Q: What surface of the target does the binder cover, given these starting sequences?

Target, a YlxR domain-containing protein from Chloroflexota: MMSPKHIPLRTCVQCRQVKPKRELVRVVRSPQGTVEVDERGKAAGRGAYLCRNRVCWERALAGDRLGHALEIKISATDRERLAEYSCRFPAVEQEPADREKGERAAALAES

Binder, a 64-residue minibinder: PPIYVKGMSIEELADMAIKVEGWSISAFAEFMRKALAELKKLGYSEDEFQDIVDKKAYQMGLYQ

The two are predicted to dock like this:
């Protein structure tokens, strides 16, 4: 049986959905300890990924999953900058982890 | 089928990740959740591990 083709996949740190890497945003802890968006995916440091969905960002910034994945307490300044960045994404309610989420997220991304 | 990751090397985990991805995305997601503790023991972040998986897949000719 043929192996399926591989594409780069990543997991949203908040909702745990697995998606193509390009559909997620990388957030990185720099070597200097700042937490910032890595839009190109090339910045040095420990990274974590979030959906292009403001709900995931709001929950990640309100909770501890993002900080835990990056192994840092995210500063108030960095939290504010990340929250401002997330405003560019729609807020989409997500179903439990299964294939229905991809269909809803795709529909909203078209808008 | 059940996914077992305890005691696996980084190479074995990467092989399993590729295999499980071939079953379904849902199976891959479950594998990643179970693998987190083993990855931490081995000194790898999830980000670093998934880069390793990508590299292994390209070496195996499993690319788009």
């Amino acid at each position: 049986m043929m192996s399926p083709k591989h594409i780069p996949l990543r997991t949203c740190v908040q909702c745990r959905q697995v998606k193509p890497k390009r559909e997620l945003v990388r957030v990185v802890r720099s070597p200097q300890g700042t937490v910032e968006v890595d839009e190109r995916g090339k910045a040095a440091g420990r990274g974590a990924y979030l959906c292009r969905n403001r709900v995931c960002w709001e929950r990640a910034l309100a909770g501890d999953r993002l900080g835990h994945a990056l192994e840092i307490k995210i500063s108030a300044t960095d939290r504010e900058r990340l929250a401002e960045y997330s405003c560019r994404f729609p807020a989409v309610e997500q179903e439990p982890a299964d294939r229905e989420k991809g269909e809803r997220a795709a529909a909203l991304a078209e808008s | 089928p059940p996914i077992y990751v305890k005691g696996m090397s980084i190479e074995e985990l990467a092989d399993m990740a590729i295999k499980v991805e071939g079953w379904s995305i849902s199976a891959f997601a479950e594998f990643m959740r179970k693998a987190l503790a083993e990855l931490k023991k081995l000194g790898y972040s999830e980000d670093e591990f998934q880069d390793i998986v990508d590299k292994k897949a390209y070496q195996m000719g499993l690319y788009q």

A: It covers a loop near the target's N-terminus, including H6 and P8, and neighbouring strands that carry hydrophobic L9 and V18 alongside positively charged R10, R16 and R26. All the structures and outcomes here are computed predictions, plausible but untested by experiment.

Q: Would D54L tighten or loosen the binder's grip on the target?

A: Loosen it greatly, the prediction says. D54, in the binder's third helix, forms a salt bridge with target R10, hydrogen-bonds to H6 and rests against P8. Leucine can supply neither the charge nor the hydrogen bond, which may be why the variant finds no reliable placement.

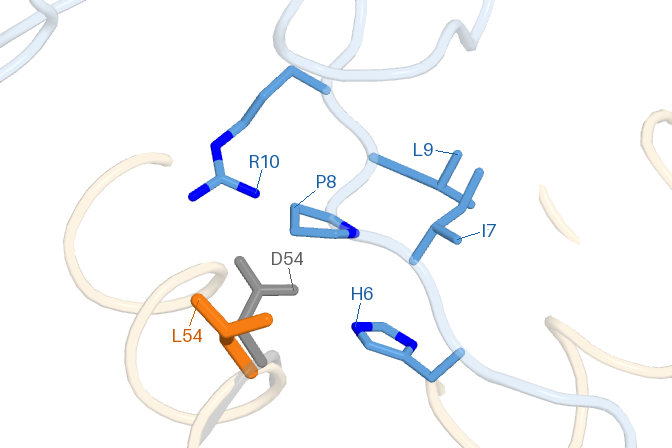
Binder swap D54L on the parent's pose near target H6, P8 and R10, with the old side chain gray, the new one orange and target residues blue. Only one of the repeated predictions is pictured each time, with dashes for its possible hydrogen bonds; the text goes by what most predictions agree on, which may be fewer bonds.

Q: Would the D51G+D54T+Y63V variant be a stronger or a weaker candidate?

A: Much weaker, it seems, with no dependable binding position. Binder D51 and D54 both pair with target R10, while Y63, in the tail, grazes target K5 and H6. Losing both acids is a plausible cause, and glycine can destabilize a helix, but the swaps cannot be judged separately.

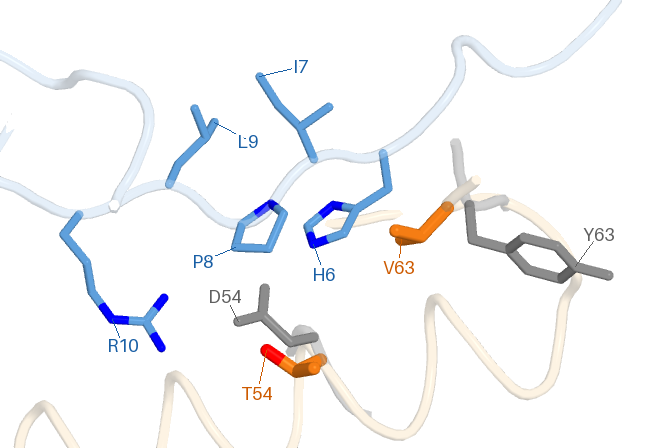
D54T and Y63V on the parent's pose, beside target residues H6 through R10.

Q: With R33D, is binding tightened or loosened?

A: Loosened, by the look of the prediction, and the docking becomes uncertain. R33, in the binder's second helix, only brushes target R16. An acid might seem a good partner for that arginine, so the contacts leave this loss unexplained.

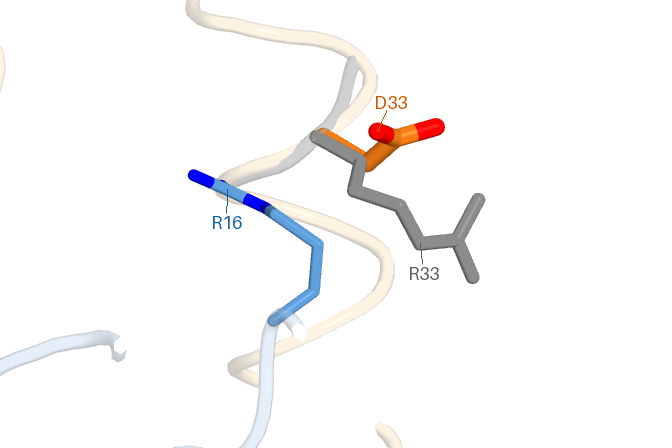
R33D on the parent's pose, near target R16.

Q: Weaker or stronger: the binder with D47N?

A: Weaker, as modelled, with no settled placement. D47, in the third helix, forms a salt bridge with target R26 and lies against target G47, hydrogen-bonding to its backbone. Asparagine keeps roughly the same shape without the charge, suggesting that the charge matters here.

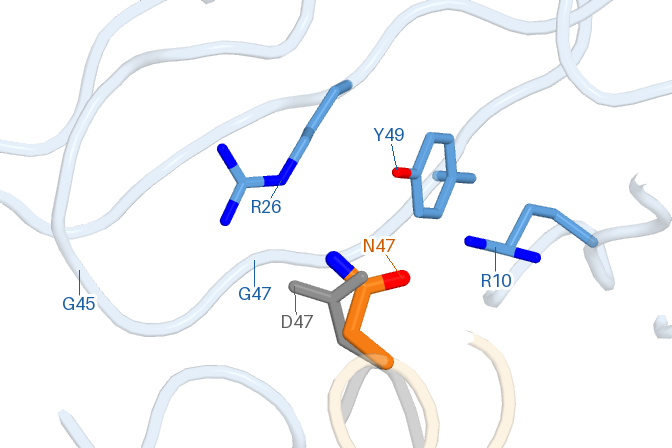
D47N on the parent's pose, with target R10, R26, G47 and Y49.

Q: What happens to affinity when E21Q is introduced?

A: Predicted affinity rises sharply. E21, in the binder's first helix, hydrogen-bonds to target H6 and sits against L9. Glutamine keeps both contacts and adds a hydrogen bond to the backbone of target I7 as the binder shifts. Its amide can donate to a backbone carbonyl, which a carboxylate cannot, and that may explain the gain. This variant becomes the parent sequence.

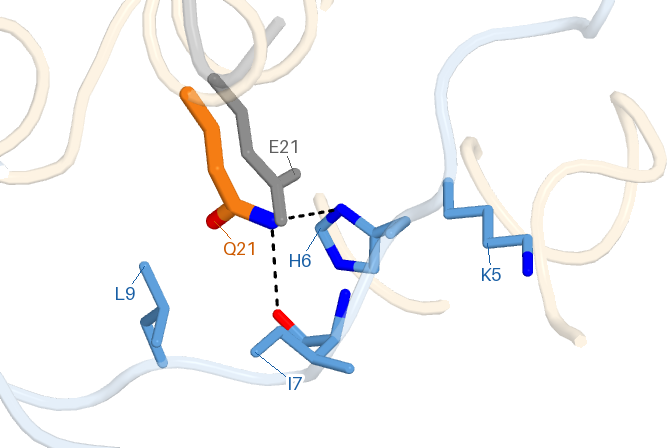
E21Q beside target K5, H6, I7 and L9.

Q: Is the S24I variant better, worse or the same as the parent sequence?

A: Far worse for predicted binding, with no trustworthy docking. Binder S24 has no lasting contact with the target, so no lost interaction accounts for this. It lies in the loop just before the second helix, where serine may cap the helix in a way isoleucine cannot.

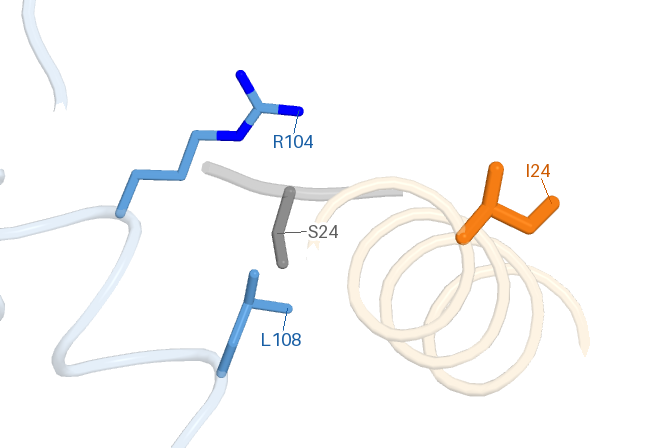
S24I on the parent's pose, with target R104 and L108.

Q: Would A29R+E46A+D51P tighten or loosen the grip?

A: It is expected to loosen it badly, leaving the placement unresolved. In the parent sequence, A29 grazes target V18, E46 bonds with target T11 and R16, and D51 pairs with target R10. The variant removes acids facing arginines, adds a bulky positive residue and puts proline in the third helix. Any of these could hurt.

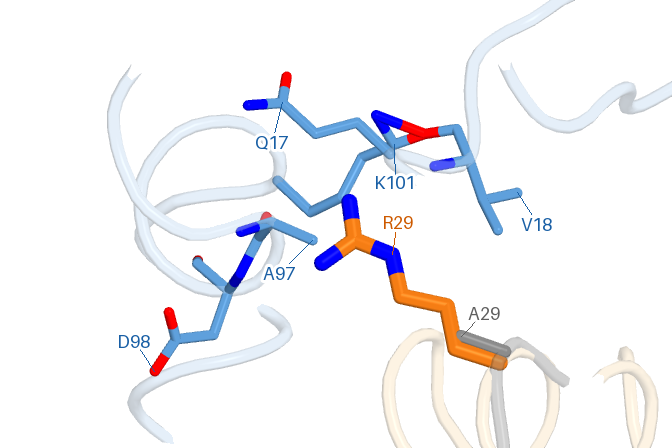
A29R on the parent's pose, with target Q17, V18, D98 and K101.

Q: Would A29Q alone make a stronger or a weaker candidate?

A: Weaker, the prediction suggests. Glutamine at this second-helix position presses against target V18, which alanine only skimmed, and the binder shifts. More contact need not mean a better fit: a long polar side chain may sit poorly against that hydrophobic spot.

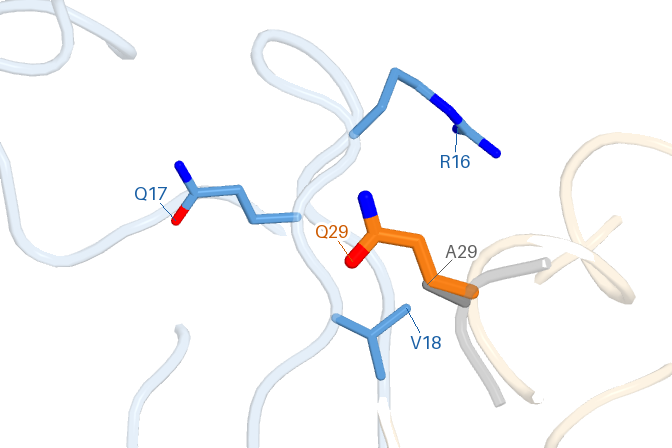
A29Q beside target R16, Q17 and V18.

Q: With Q50L, is binding tightened or loosened?

A: Tightened, going by the prediction. Q50, in the third helix, lies against target R10 and hydrogen-bonds to the backbone of target L9. Leucine gives up that bond but stays against R10, whose long carbon stem may suit a hydrophobic neighbour. The binder also shifts, letting its D47 touch and hydrogen-bond to target Y49. The parent sequence now carries E21Q+Q50L.

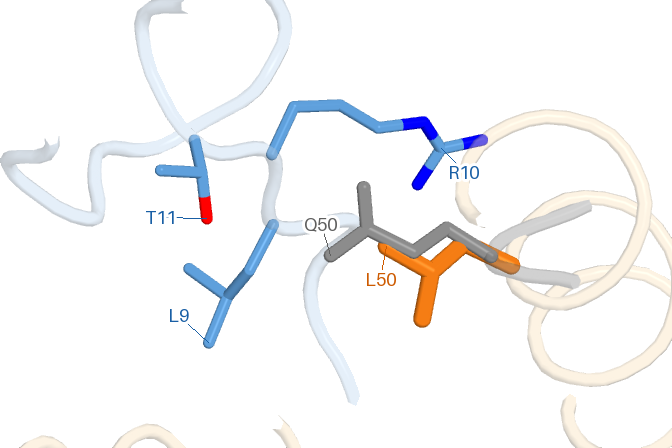
Q50L beside target L9, R10 and T11.

Q: Weaker or stronger: the binder with S45Y+E46R+D47S?

A: Much weaker in the prediction, with no clear way to dock. Binder S45 skims target R46, binder E46 hydrogen-bonds to target T11, and binder D47 now pairs with both R10 and R26 of the target. Removing acids and adding an arginine probably suits this positive surface poorly, though no single swap can be blamed.

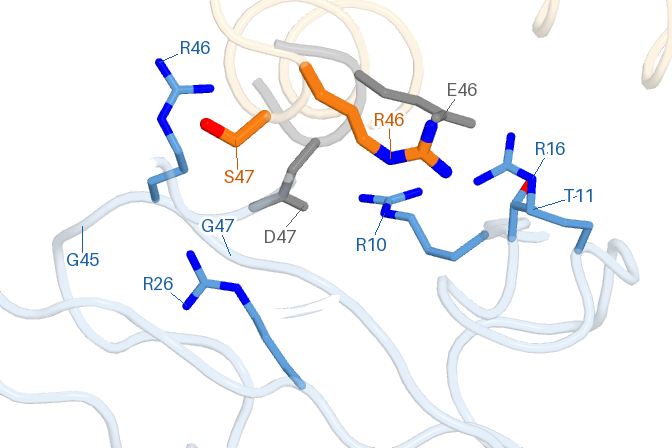
D47S and E46R on the parent's pose, with target R10, T11, R16 and R26.

Q: What happens to affinity with F28H+D47T+Y63D?

A: Computed affinity falls steeply, and the placement is unreliable. Binder F28 covers target L9 and V18, D47 holds its salt bridges, and Y63 lies against target H6 and P8. The variant makes both aromatic positions more polar and removes the charge at 47, so several losses may combine.

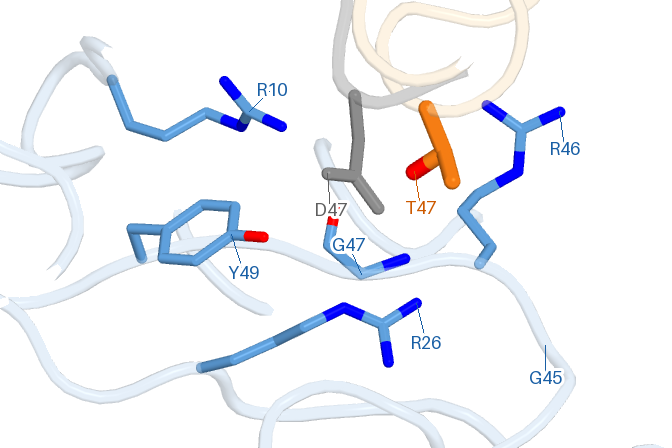
D47T on the parent's pose, with target R10, R26, G47 and Y49.

Q: Is the L36N variant better, worse or the same?

A: About the same, as predicted. Neither leucine nor asparagine at this second-helix position keeps a contact with the target, which fits the lack of effect. The parent sequence keeps L36.

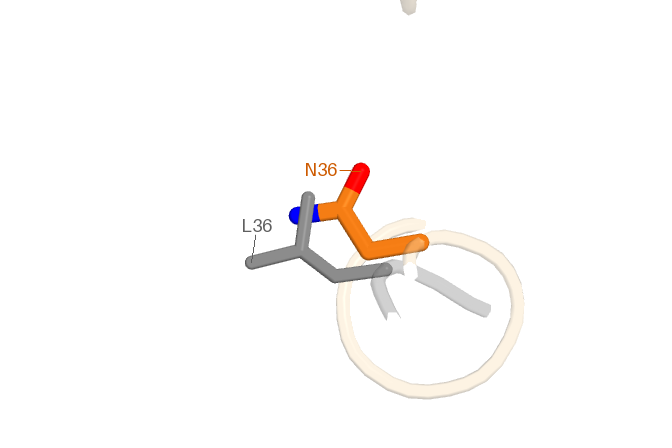
L36N, with no target residue near enough to draw.

Q: Would D51R tighten or loosen the grip?

A: Loosen it severely, in the prediction, with no convincing bound position. Binder D51 forms a salt bridge with target R10, and arginine would replace that attraction with repulsion. Every variant that has replaced D51 has fared badly, and this one isolates the position.

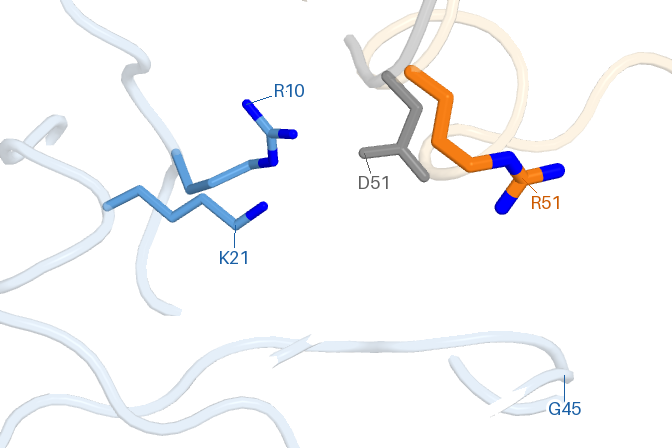
D51R on the parent's pose, with target R10, K21 and G45.

Q: Would the P2N+A14V+L36N variant be a stronger or a weaker candidate?

A: Stronger, it seems from the prediction. Binder positions 2, near the N-terminus, and 14, in the first helix, stay clear of the target, while N36 just reaches target R16. Elsewhere, the backbone of binder I18 gains a hydrogen bond to target H6, Q21 trades its bond to H6 for close contact, and A29 settles against target V18. Binder D47 loses touch with target Y49.

The effect looks indirect. L36N alone made no difference, so the other swaps or the combination presumably matter. All three join the parent sequence.

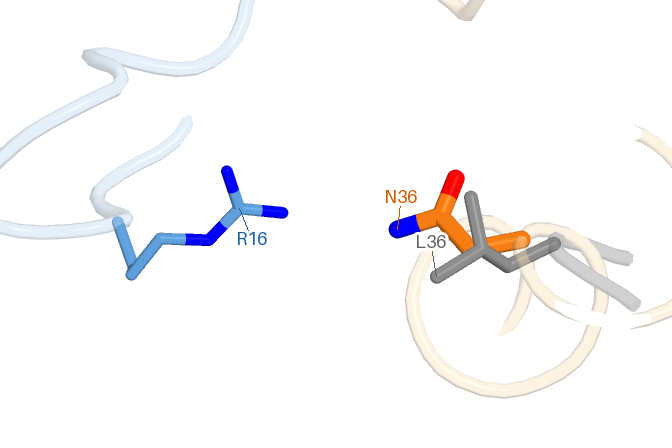
L36N near target R16.

Q: With W23E, is binding tightened or loosened?

A: Loosened, by the look of the model. Neither residue at this position, at the end of the first helix, holds onto the target. Yet binder I18 and L62 lose their contacts with target H6, and Y63 leaves target I7. Binder D54 and A57 pick up H6, and D47 regains its bond to target Y49, apparently without making up the loss. Tryptophan may help hold the binder's shape around the target loop.

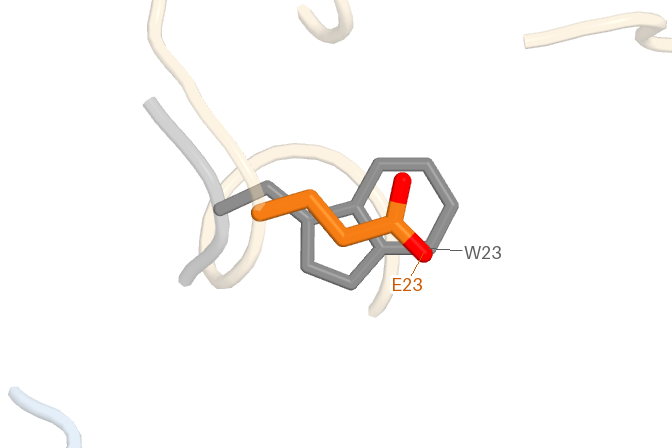
W23E, with no target residue in drawing range.

Q: Weaker or stronger: the binder with V20A+W23E+Y44I?

A: Far weaker, as computed. None of these binder positions contacts the target steadily before or after, so the interface offers no direct explanation. W23E was already unfavourable alone, and the added swaps, in the first helix and the loop before the third, may further disturb the fold.

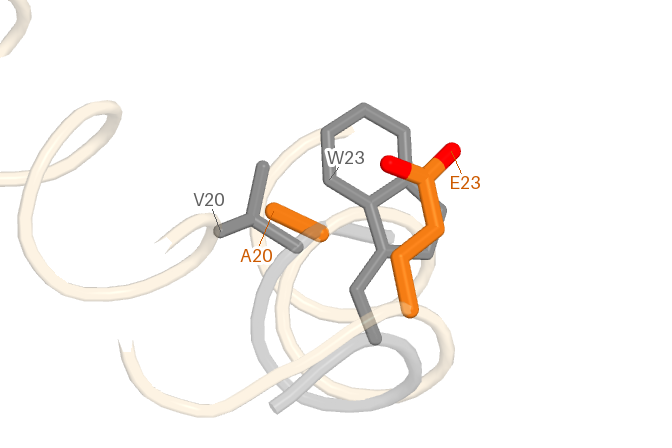
W23E and V20A, with no target residue close enough to show.

Q: What happens to affinity when L50I is introduced?

A: Modelled affinity falls. Both side chains lie against target R10, so being hydrophobic is evidently not enough. Isoleucine branches closer to the backbone, and may fit the arginine or the binder's helix less well than leucine.

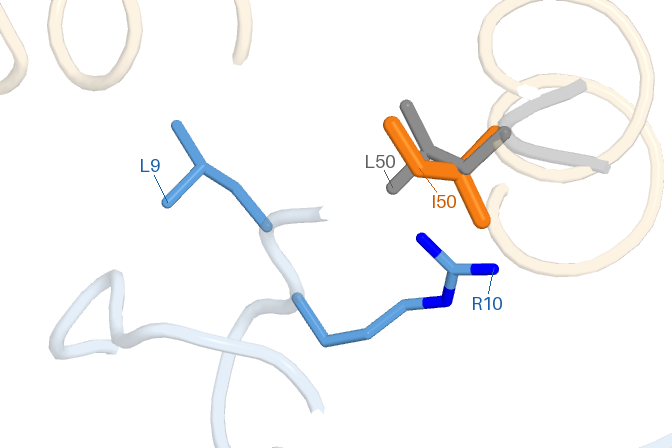
L50I beside target L9 and R10.

Q: Is the V20A variant better, worse or the same as the parent sequence?

A: Much the same in predicted binding, so V20 stays. Neither side chain at this first-helix position engages the target. This suggests that the extra loss in V20A+W23E+Y44I came from Y44I or from the swaps acting together.

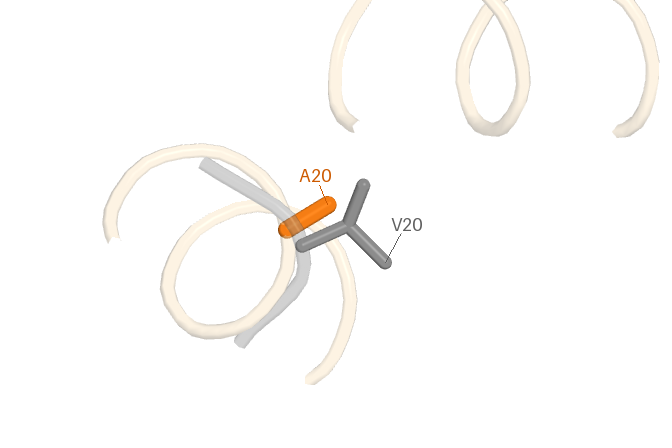
V20A, with no target residue nearby to draw.

Q: Which design comes out best overall?

A: The one carrying P2N+A14V+E21Q+L36N+Q50L, which is predicted to bind far better than the start, with a confidently modelled interface.

Final binder: PNIYVKGMSIEELVDMAIKVQGWSISAFAEFMRKANAELKKLGYSEDEFLDIVDKKAYQMGLYQ

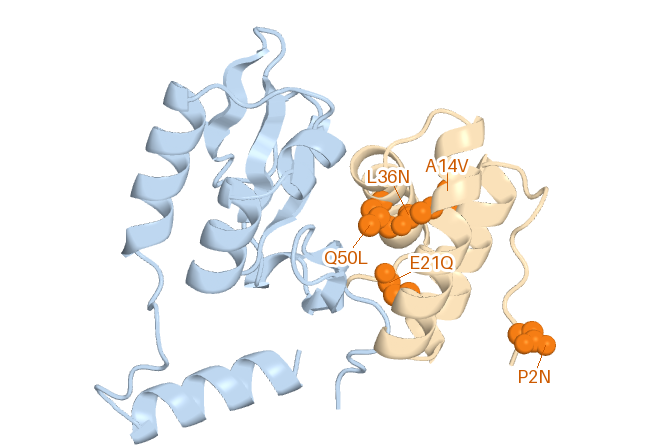
The final complex, with the target pale blue, the binder pale orange and side chains that differ from the start as orange spheres.

Q: What does this target want from a binder?

A: The predictions favor acids along the third helix: D47 facing target R26, D51 facing target R10, and D54 between target R10 and K21. Binder E46 adds a hydrogen bond to target T11, and leucine at 50 suits target R10 better than glutamine or isoleucine.

At binder position 21 they favor a neutral amide that bonds to the backbone of target I7. Binder I25 and F28 provide hydrophobic cover for target L9 and V18, with small A29 alongside. The backbone of binder I18 bonds to target H6, while L62 and Y63 in the tail lie against the same target loop.

They argue against removing or reversing the charges at 47, 51 and 54, and against enlarging A29. Binder S24, W23 and R33 also seem worth keeping, since replacing them lowers predicted binding even though they make little or no contact with the target.